Antibody recognition of a HicA family toxin

The surface covered by this antibody Fv is a largely helical face of a bacterial HicA family toxin, from a type II toxin-antitoxin system, together with neighbouring strands and loops. Charged and polar side chains lie there among aliphatic and aromatic ones.

Target sequence: MTKSRKLLDRIRNNPKAVSFDDLDKALRDCGFTRRQPRGGSSHYFYTYGEQTLSVPYKRPYVREIYVKHALALIEQAMEEDV

Starting Fv: VH: EVQLVQSGAEVKKPGASVKVSCKASGYTSTYRIYHWVRQAPGQGLEWIGYIWASYGWITYRRKFQGRVTMTADTSTSTVYMELSSLRSEDTAVYYCARGDPKTFLGTLDYWGQGTLVTVSS VL: DVQVTQSPSSLSASVGDRVTITCRSSQSSTELFGKDLFSWYLHKPGKAPQLLIYEASKRASGVPDRFSGSGSGTDFTLTISSLQPEDFATYYCQQTQDDPTTFGQGTKVEIK

Co-folded model of the target and the binder:
Amino acid sequence: MTKSRKLLDRIRNNPKAVSFDDLDKALRDCGFTRRQPRGGSSHYFYTYGEQTLSVPYKRPYVREIYVKHALALIEQAMEEDV
Amino acid sequence: EVQLVQSGAEVKKPGASVKVSCKASGYTSTYRIYHWVRQAPGQGLEWIGYIWASYGWITYRRKFQGRVTMTADTSTSTVYMELSSLRSEDTAVYYCARGDPKTFLGTLDYWGQGTLVTVSS
Amino acid sequence: DVQVTQSPSSLSASVGDRVTITCRSSQSSTELFGKDLFSWYLHKPGKAPQLLIYEASKRASGVPDRFSGSGSGTDFTLTISSLQPEDFATYYCQQTQDDPTTFGQGTKVEIK
């Protein structure tokens, strides 16, 4: 329906080839708030209510395990949506 | 209330196959991840694999690759695990369990009652 | 695969004792996801395993206060502050930070 839905579908279809920018956009479009941790880490933190996720900045793709965890949190957040 | 009800006990000969079913009630979303875990006599819990049918994602523990097949039937809210080329060391209680949707692999917050599979000549 | 080493393999204790069980992971949890994806289970013969603790320190619904989890990174602890008769069982930890998930070897808590 929205361009967020198209992005999520693309991520679901190929979780091994997901850029940080695409995953970041998917998370933020679904209502997650991003922050960078202290200490100069390459990890960005995402929060939605009580849920948190850490994702490292990496090119060309983030590791698949981060993509899968992000999708699980996104799906739960969308189930709570009106 | 979420319940996972498994098929009954089975006795098999070496070399045969067994297919264990796990029917979920109370919540039927395809976004849930179902795990299979077994315990052989005198042994600890051993993870076999998971199925997340909505994404088409299935992972088997390497030791079971080639012998295990997991499938799902969303119309009946049932997941299946089939183990082939059975050996005596496959004698165990097989559990299905539901993963916590808050994380990908999740915690296993609901468990089936277990299915005893006995492999004997 | 992430290896999880649980200790001790067994212990003997009396009702009222404080019991401590530890797990060590070969991979730090905070490096991957910013939270400690470790769970603890209780398992009695003839019954399905029961979730006690998730995310290292969060108690599952209906689990008594005497059960607590602690730790971060690679070292995790389950504590039973005052052992009750129903607590004699085998306990397992589980990492869910990486695919595939792995269980500890188990700790059998026996009556002294």

All structures and effects on binding described here are computed predictions, not measurements. H: and L: mark the antibody's heavy and light chains, and unprefixed residues belong to the target. Numbering is sequential along each chain. Each mutant is compared with its parent, the best design so far.

The mutant H:S54K + L:E31N + L:F33L is much less likely to bind than the starting Fv, by the model. In the parent's CDR-L1, L:Phe33 rests against Ile65, Tyr66 and His69 and pairs its backbone with that of Ser54, while L:Glu31 has a backbone hydrogen bond to His43. H:Ser54 has no regular partner. The mutant cannot be placed reliably, so the cause stays open.

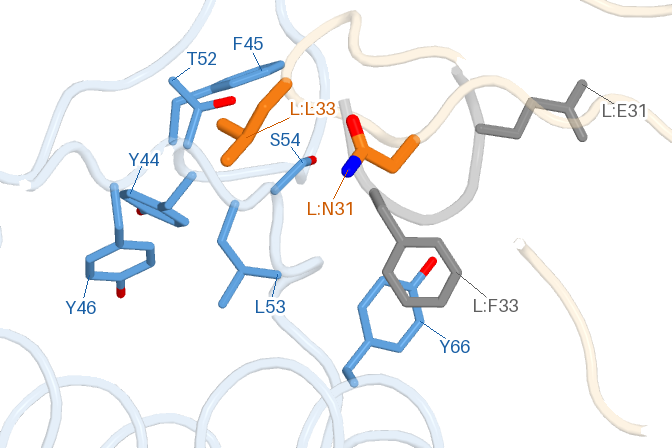
L:F33L and L:E31N overlaid on the parent's pose, with old side chains gray, new ones orange, and target residues including Phe45, Ser54 and Tyr66 blue. The close-ups each come from a single predicted structure, whose polar contacts are dashed; the text counts only contacts that most of the models share.

The model also makes H:I33F + L:E31N much less likely to bind. H:Ile33, in CDR-H1, has no lasting contact in the parent, and the mutant has no dependable pose. Both mutants so far remove the charge of L:Glu31, but neither tests that replacement alone.

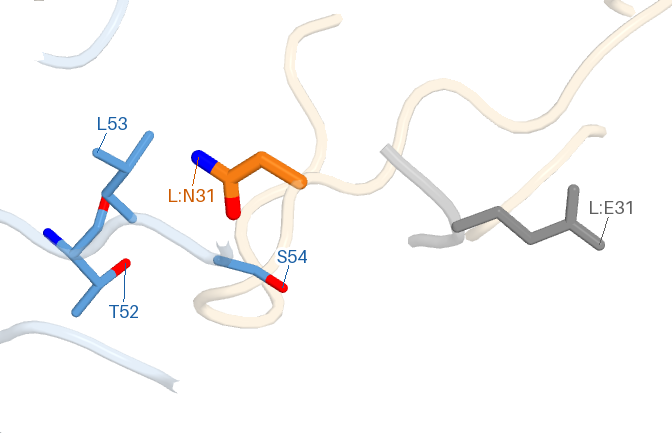
L:E31N overlaid on the parent's pose, beside Thr52, Leu53 and Ser54.

With H:Y55H + H:K102H, predicted binding is less likely. In CDR-H2, H:His55 keeps the tyrosine's contacts with Arg12 and Glu75, including the hydrogen bond to the latter, but no longer reaches Leu71. In CDR-H3, H:His102 still meets Gln76, while H:Tyr31 moves from Glu75 to Glu79. Poorer cover of the nonpolar Leu71 by the smaller ring may contribute.

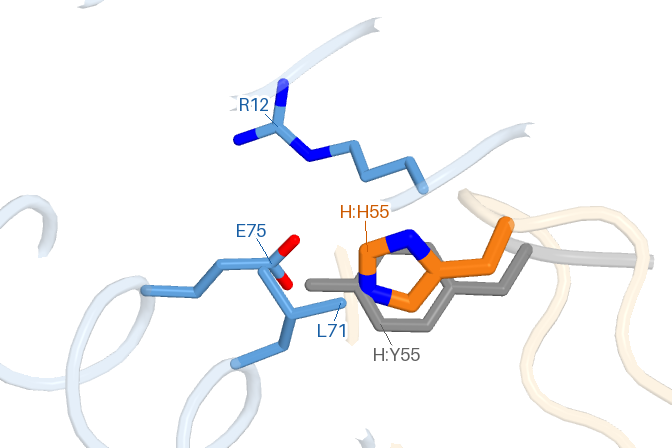
H:Y55H with Arg12, Leu71 and Glu75.

H:R32P + H:W52D + H:K102G is far less likely to bind in the model. The parent lays H:Trp52 on Ala72 and H:Lys102 on Gln76, with H:Arg32 unengaged. No reliable pose emerges for the mutant. A carboxylate plausibly suits the methyl group of Ala72 poorly, and proline and glycine could each alter a loop's shape.

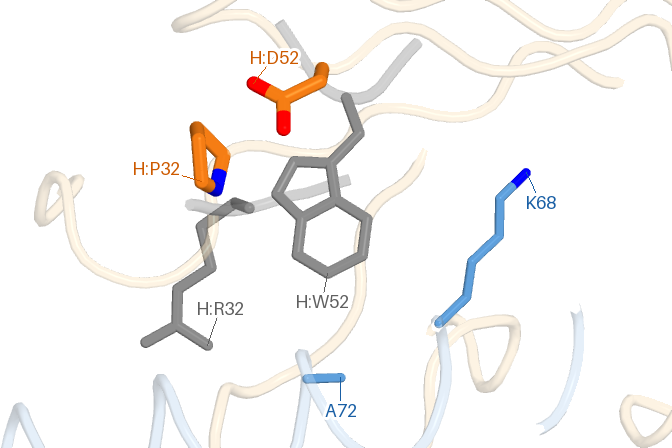
H:W52D and H:R32P overlaid on the parent's pose, with Lys68 and Ala72.

For H:Y27K + H:Y50M + L:L32W, the computed likelihood of binding falls. Of the original residues, H:Tyr27 has no steady contact, H:Tyr50 grazes Lys68, and L:Leu32 lies against Tyr66 and makes a backbone hydrogen bond to it. Tryptophan might crowd that site, but the mutant's placement is too uncertain to tell.

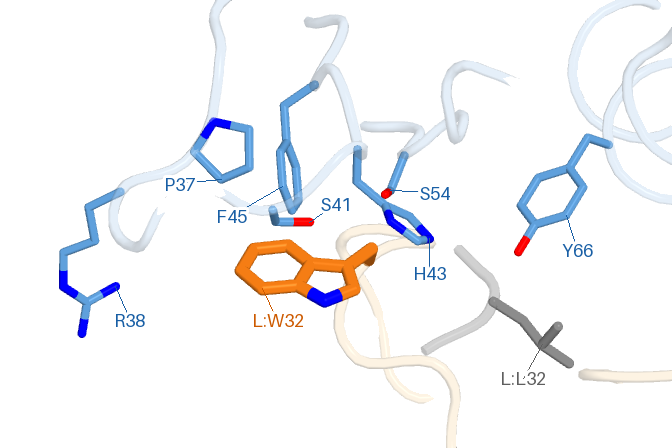
L:L32W overlaid on the parent's pose, near His43, Phe45, Ser54 and Tyr66.

L:T30F + L:L32N + L:F33L is more likely to bind, by the model, and becomes the parent. L:Phe30, like the threonine before it, finds no lasting partner. L:Asn32 keeps the backbone bond to Tyr66 but gives up the packing. L:Leu33 retains Ser54, Tyr66 and His69 while releasing Ile65, and L:Glu31 loses its bond to His43. These losses do not explain the gain, although they show that L:F33L is acceptable in this company.

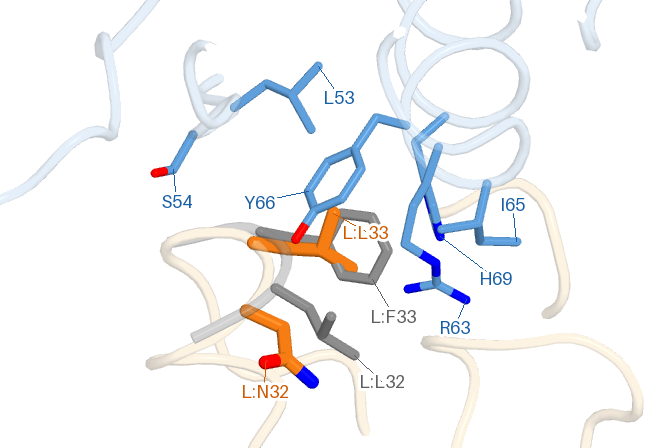
L:F33L and L:L32N with Ser54, Ile65, Tyr66 and His69.

On this parent, H:I33F + H:P101L + L:D99P makes binding much less likely in the model. Beforehand, H:Pro101 of CDR-H3 sits on Ala72, L:Asp99 of CDR-L3 brushes Ile65 and Lys68, and H:Ile33 is unengaged. Removing one proline and adding another could reshape both loops, though there is no trustworthy pose to confirm it.

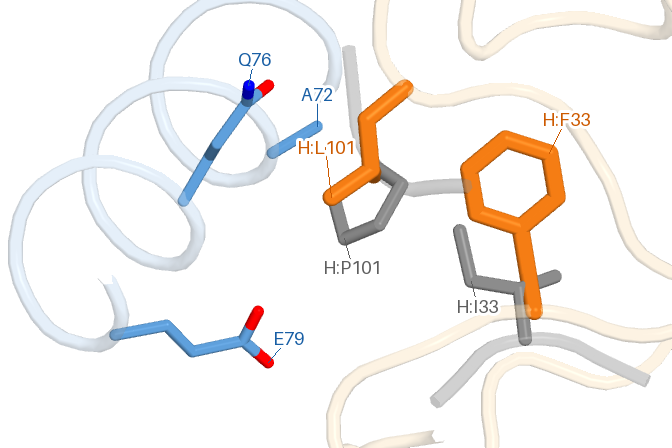
H:P101L and H:I33F with Ala72, Gln76 and Glu79.

H:W52N + H:W57L + L:D99L is also predicted to be far less likely to bind. In the parent, H:Trp52 covers Leu71 and Ala72, while H:Trp57 spans Pro15, Lys68 and Leu71 and hydrogen-bonds to the Arg12 backbone. L:Asp99 is marginal. The mutant's pose is unresolved, but losing two broad indole surfaces is a reasonable explanation.

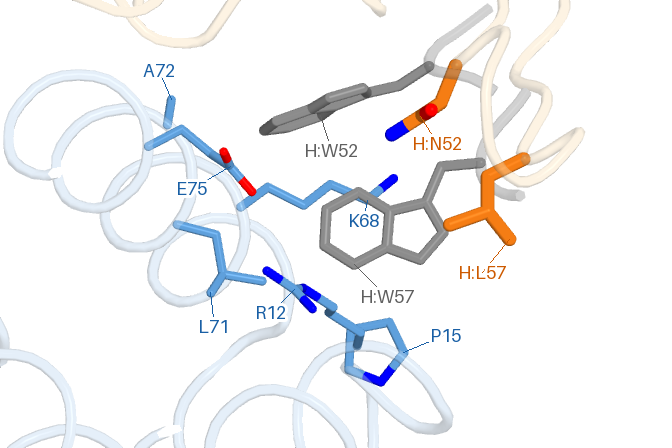
H:W57L and H:W52N overlaid on the parent's pose, with Arg12, Pro15, Lys68, Leu71 and Ala72.

The model finds H:W52Y + H:P101L less likely to bind. H:Tyr52 exchanges the tryptophan's packing on Leu71 and Ala72 for a hydrogen bond to Glu75, and H:Leu101 touches Gln76 where proline touched Ala72. L:Gln97 also loses a backbone bond to His69. Both replaced positions thus leave Ala72, which may cost more than the new polar contact returns.

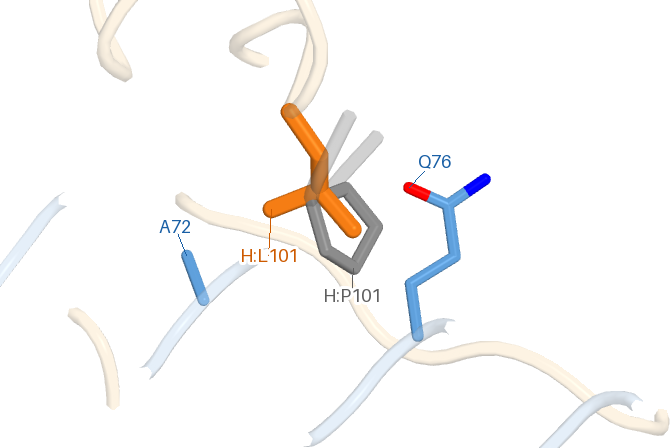
H:P101L with Ala72 and Gln76.

H:K102G + L:E31Y + L:E55D lowers the predicted likelihood of binding. Without the lysine side chain that lay along Gln76, H:Gly102 only skims Gln51, Leu73 and Gln76. L:Tyr31 trades a faint contact with His43 for one with Tyr66, and neither acid at L:55 engages the target. Hydrogen bonds from L:Lys35 to the Thr52 backbone and from L:Gln97 to His69 disappear, so the cost may be spread over both chains.

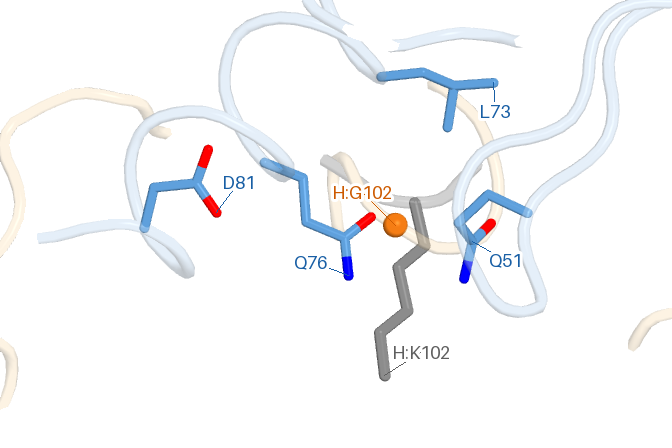
H:K102G with Gln51, Leu73, Gln76 and Asp81.

H:I33F + H:W52Y is more likely to bind, according to the model, and both replacements pass into the parent. Where isoleucine made no steady contact, H:Phe33 lies against Lys68 and Ala72. H:Tyr52 leaves Leu71 but holds Ala72 and hydrogen-bonds to Glu75. The pose shifts, bringing H:Tyr31 onto Gln76 and Glu80 and H:Arg32 into a salt bridge with Glu80. In exchange, H:Tyr55 loses its bond to Glu75, H:Phe104 its packing on Lys68, and L:Asn32 its bond to Tyr66.

Each replacement has already appeared in an unfavorable mutant, so context evidently matters. One reading is that phenylalanine supplies nonpolar cover that the smaller tyrosine cannot provide alone, while the tyrosine hydroxyl serves the acidic edge of the patch.

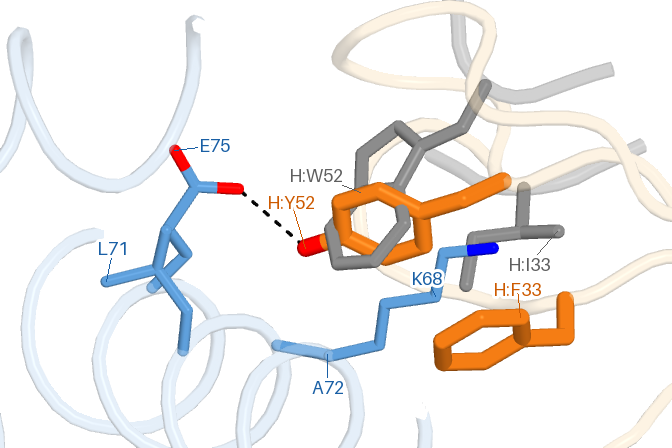
H:W52Y and H:I33F with Lys68, Leu71, Ala72 and Glu75.

Against the new parent, H:Y50F + H:Y55T + L:E31L is much less likely to bind, by the model. Locally, little looks amiss: H:Phe50 meets Ile65 instead of grazing Lys68, H:Thr55 stays on Arg12, and L:Leu31 moves its backbone bond from His43 to Ser54 and touches Tyr66. The pose shifts, however, taking H:Tyr31 off Gln76 and Glu80 and breaking the H:Arg32 salt bridge. These distant losses may outweigh the new contacts.

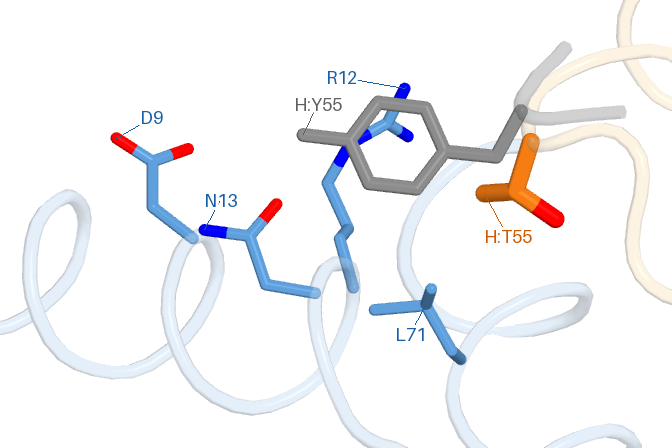
H:Y55T with Asp9, Arg12, Asn13 and Leu71.

Predicted binding becomes far less likely with H:P101R + L:N32L + L:D99E. H:Pro101 now nestles against Ala72, Leu73 and Gln76, with a backbone bond to His69, whereas arginine keeps only Gln76. The backbone bond at L:32 switches from His43 to Tyr66, and L:Glu99 preserves the contact with Ile65. H:Tyr31 and H:Arg32 lose Glu80, and H:Phe33 loses Lys68. A long, charged chain seems a poor substitute for a compact ring on this largely nonpolar spot.

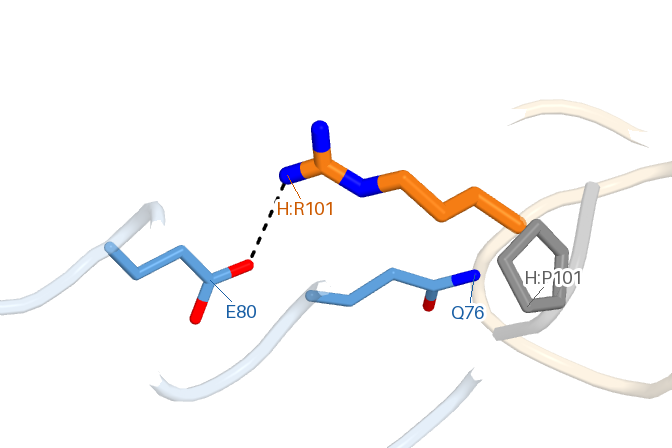
H:P101R with Gln76 and Glu80, the parent overlaid on the mutant's pose.

H:Y55R + H:P101N + L:D98R sharply reduces the modelled likelihood of binding. H:Arg55 gains a salt bridge to Glu75, but puts a positive charge beside Arg12, where tyrosine was neutral. H:Asn101 abandons the proline's helical contacts for a backbone bond to Gln51, and charge reversal at L:98 removes the salt bridge with Arg63. In the shifted pose, H:Lys102 pairs with Glu50 while H:Arg32 parts from Glu80. Any of the three replacements could contribute.

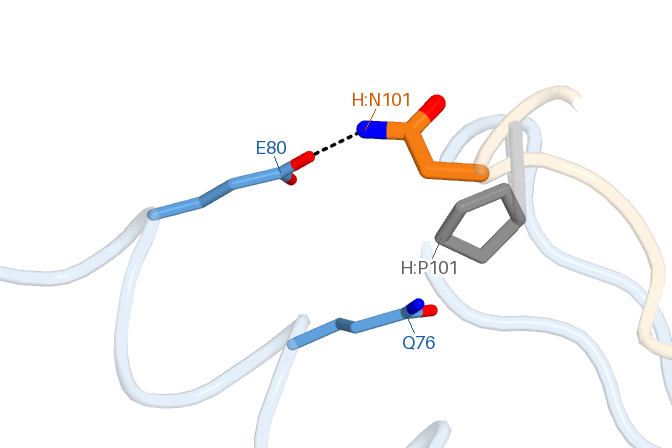
H:P101N with Gln76 and Glu80, the parent overlaid on the mutant's pose.

By the model, H:Y55R + L:L33Y + L:D99G is much less likely to bind. H:Arg55 again lies close to Arg12, now without a compensating salt bridge. L:Tyr33 keeps Ser54 and Tyr66 and adds a backbone bond to His43, but lacks the leucine's contact with Pro56. L:Gly99 scarcely reaches Ile65, on which the aspartate rested. Charge repulsion and thinner packing are plausible causes, and H:Tyr31 and H:Arg32 again lose Glu80.

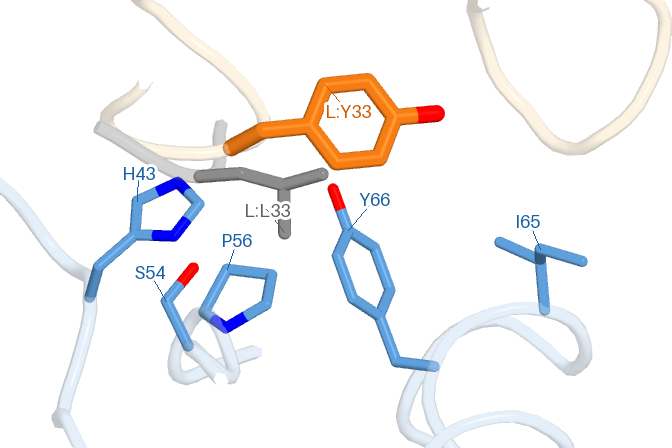
L:L33Y with His43, Ser54, Pro56, Ile65 and Tyr66.

H:F33S + H:Y52F + H:S54F comes out far less likely to bind in the calculation. H:Ser33 loses the packing on Lys68 and Ala72. H:Phe52 has no hydroxyl for Glu75 and also leaves Ala72, while H:Phe54 exchanges the serine's hydrogen bond to Glu75 for a glancing contact with Arg12. The pose shifts and the H:Arg32 salt bridge breaks, probably because nonpolar and polar anchors are removed together.

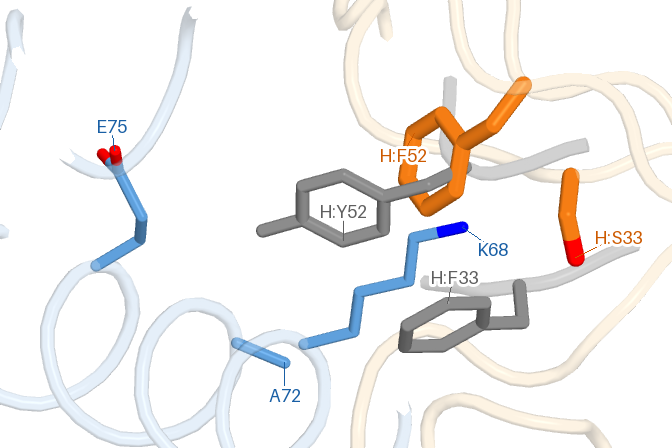
H:F33S and H:Y52F with Lys68, Ala72 and Glu75.

The model rates H:P101R + H:T107I + L:N32L much less likely to bind. H:Arg101 again retains only Gln76, and neither residue at H:107 has a steady contact. L:Leu32 moves its backbone bond from His43 to Ser54 and gains Ile65 and Tyr66, yet H:Phe33 leaves Ala72, and H:Tyr31 and H:Arg32 leave Glu80. Every mutant lacking H:Pro101 fares worse than its parent, which implicates the proline, although none replaces it alone.

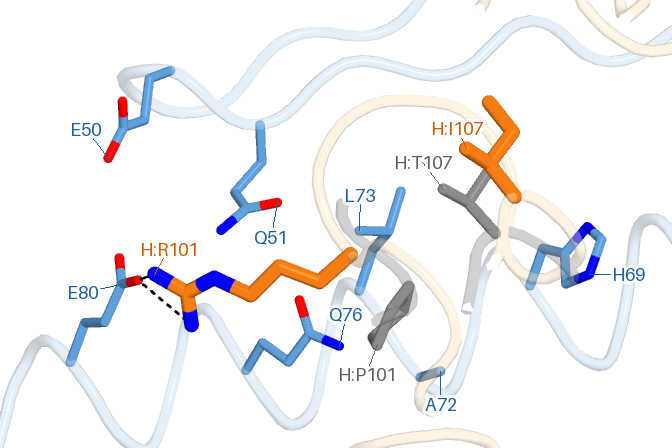
H:P101R and H:T107I with Gln51, His69, Ala72, Leu73, Gln76 and Glu80.

The best design overall carries H:I33F + H:W52Y + L:T30F + L:L32N + L:F33L. It is much more likely to bind than the starting Fv, by the model, and its interface is predicted with moderate confidence.

Final Fv: VH: EVQLVQSGAEVKKPGASVKVSCKASGYTSTYRFYHWVRQAPGQGLEWIGYIYASYGWITYRRKFQGRVTMTADTSTSTVYMELSSLRSEDTAVYYCARGDPKTFLGTLDYWGQGTLVTVSS VL: DVQVTQSPSSLSASVGDRVTITCRSSQSSFENLGKDLFSWYLHKPGKAPQLLIYEASKRASGVPDRFSGSGSGTDFTLTISSLQPEDFATYYCQQTQDDPTTFGQGTKVEIK

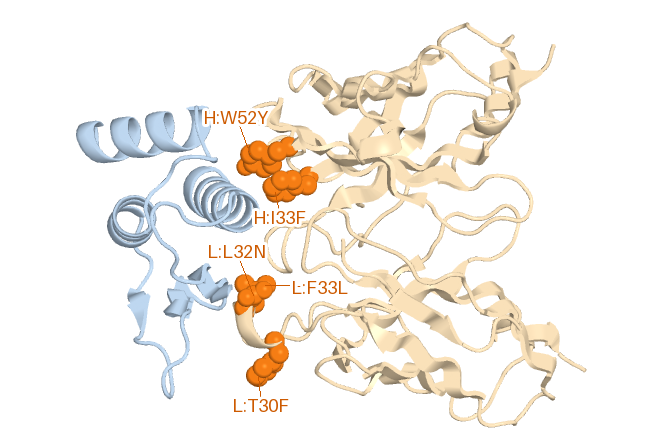
The whole final complex, with the target pale blue, the antibody pale orange, and side chains that differ from the start as orange spheres.

The predictions favor nonpolar cover over the helix around Lys68, Leu71 and Ala72: phenylalanine at H:33 together with tyrosine at H:52, tryptophan at H:57 and compact proline at H:101. H:Phe104 and H:Leu105 extend that cover over Ile65 and His69. Around it they favor complementary polar groups, with hydroxyls at H:52 and H:54 for Glu75, H:Tyr31 and positive H:Arg32 for Glu80, and negative L:Asp98 for Arg63. Neutral H:Tyr55 suits Arg12, while CDR-L1 offers backbone hydrogen bonds to His43 and Ser54 and rests L:Leu33 on Pro56 and Tyr66.

Because the replacements come in groups, these preferences are inferences. The predictions argue against stripping the aromatic side chains from the central patch, replacing H:Pro101, directing positive charge at Arg12 or Arg63, and accepting local gains that pull CDR-H1 away from Glu80.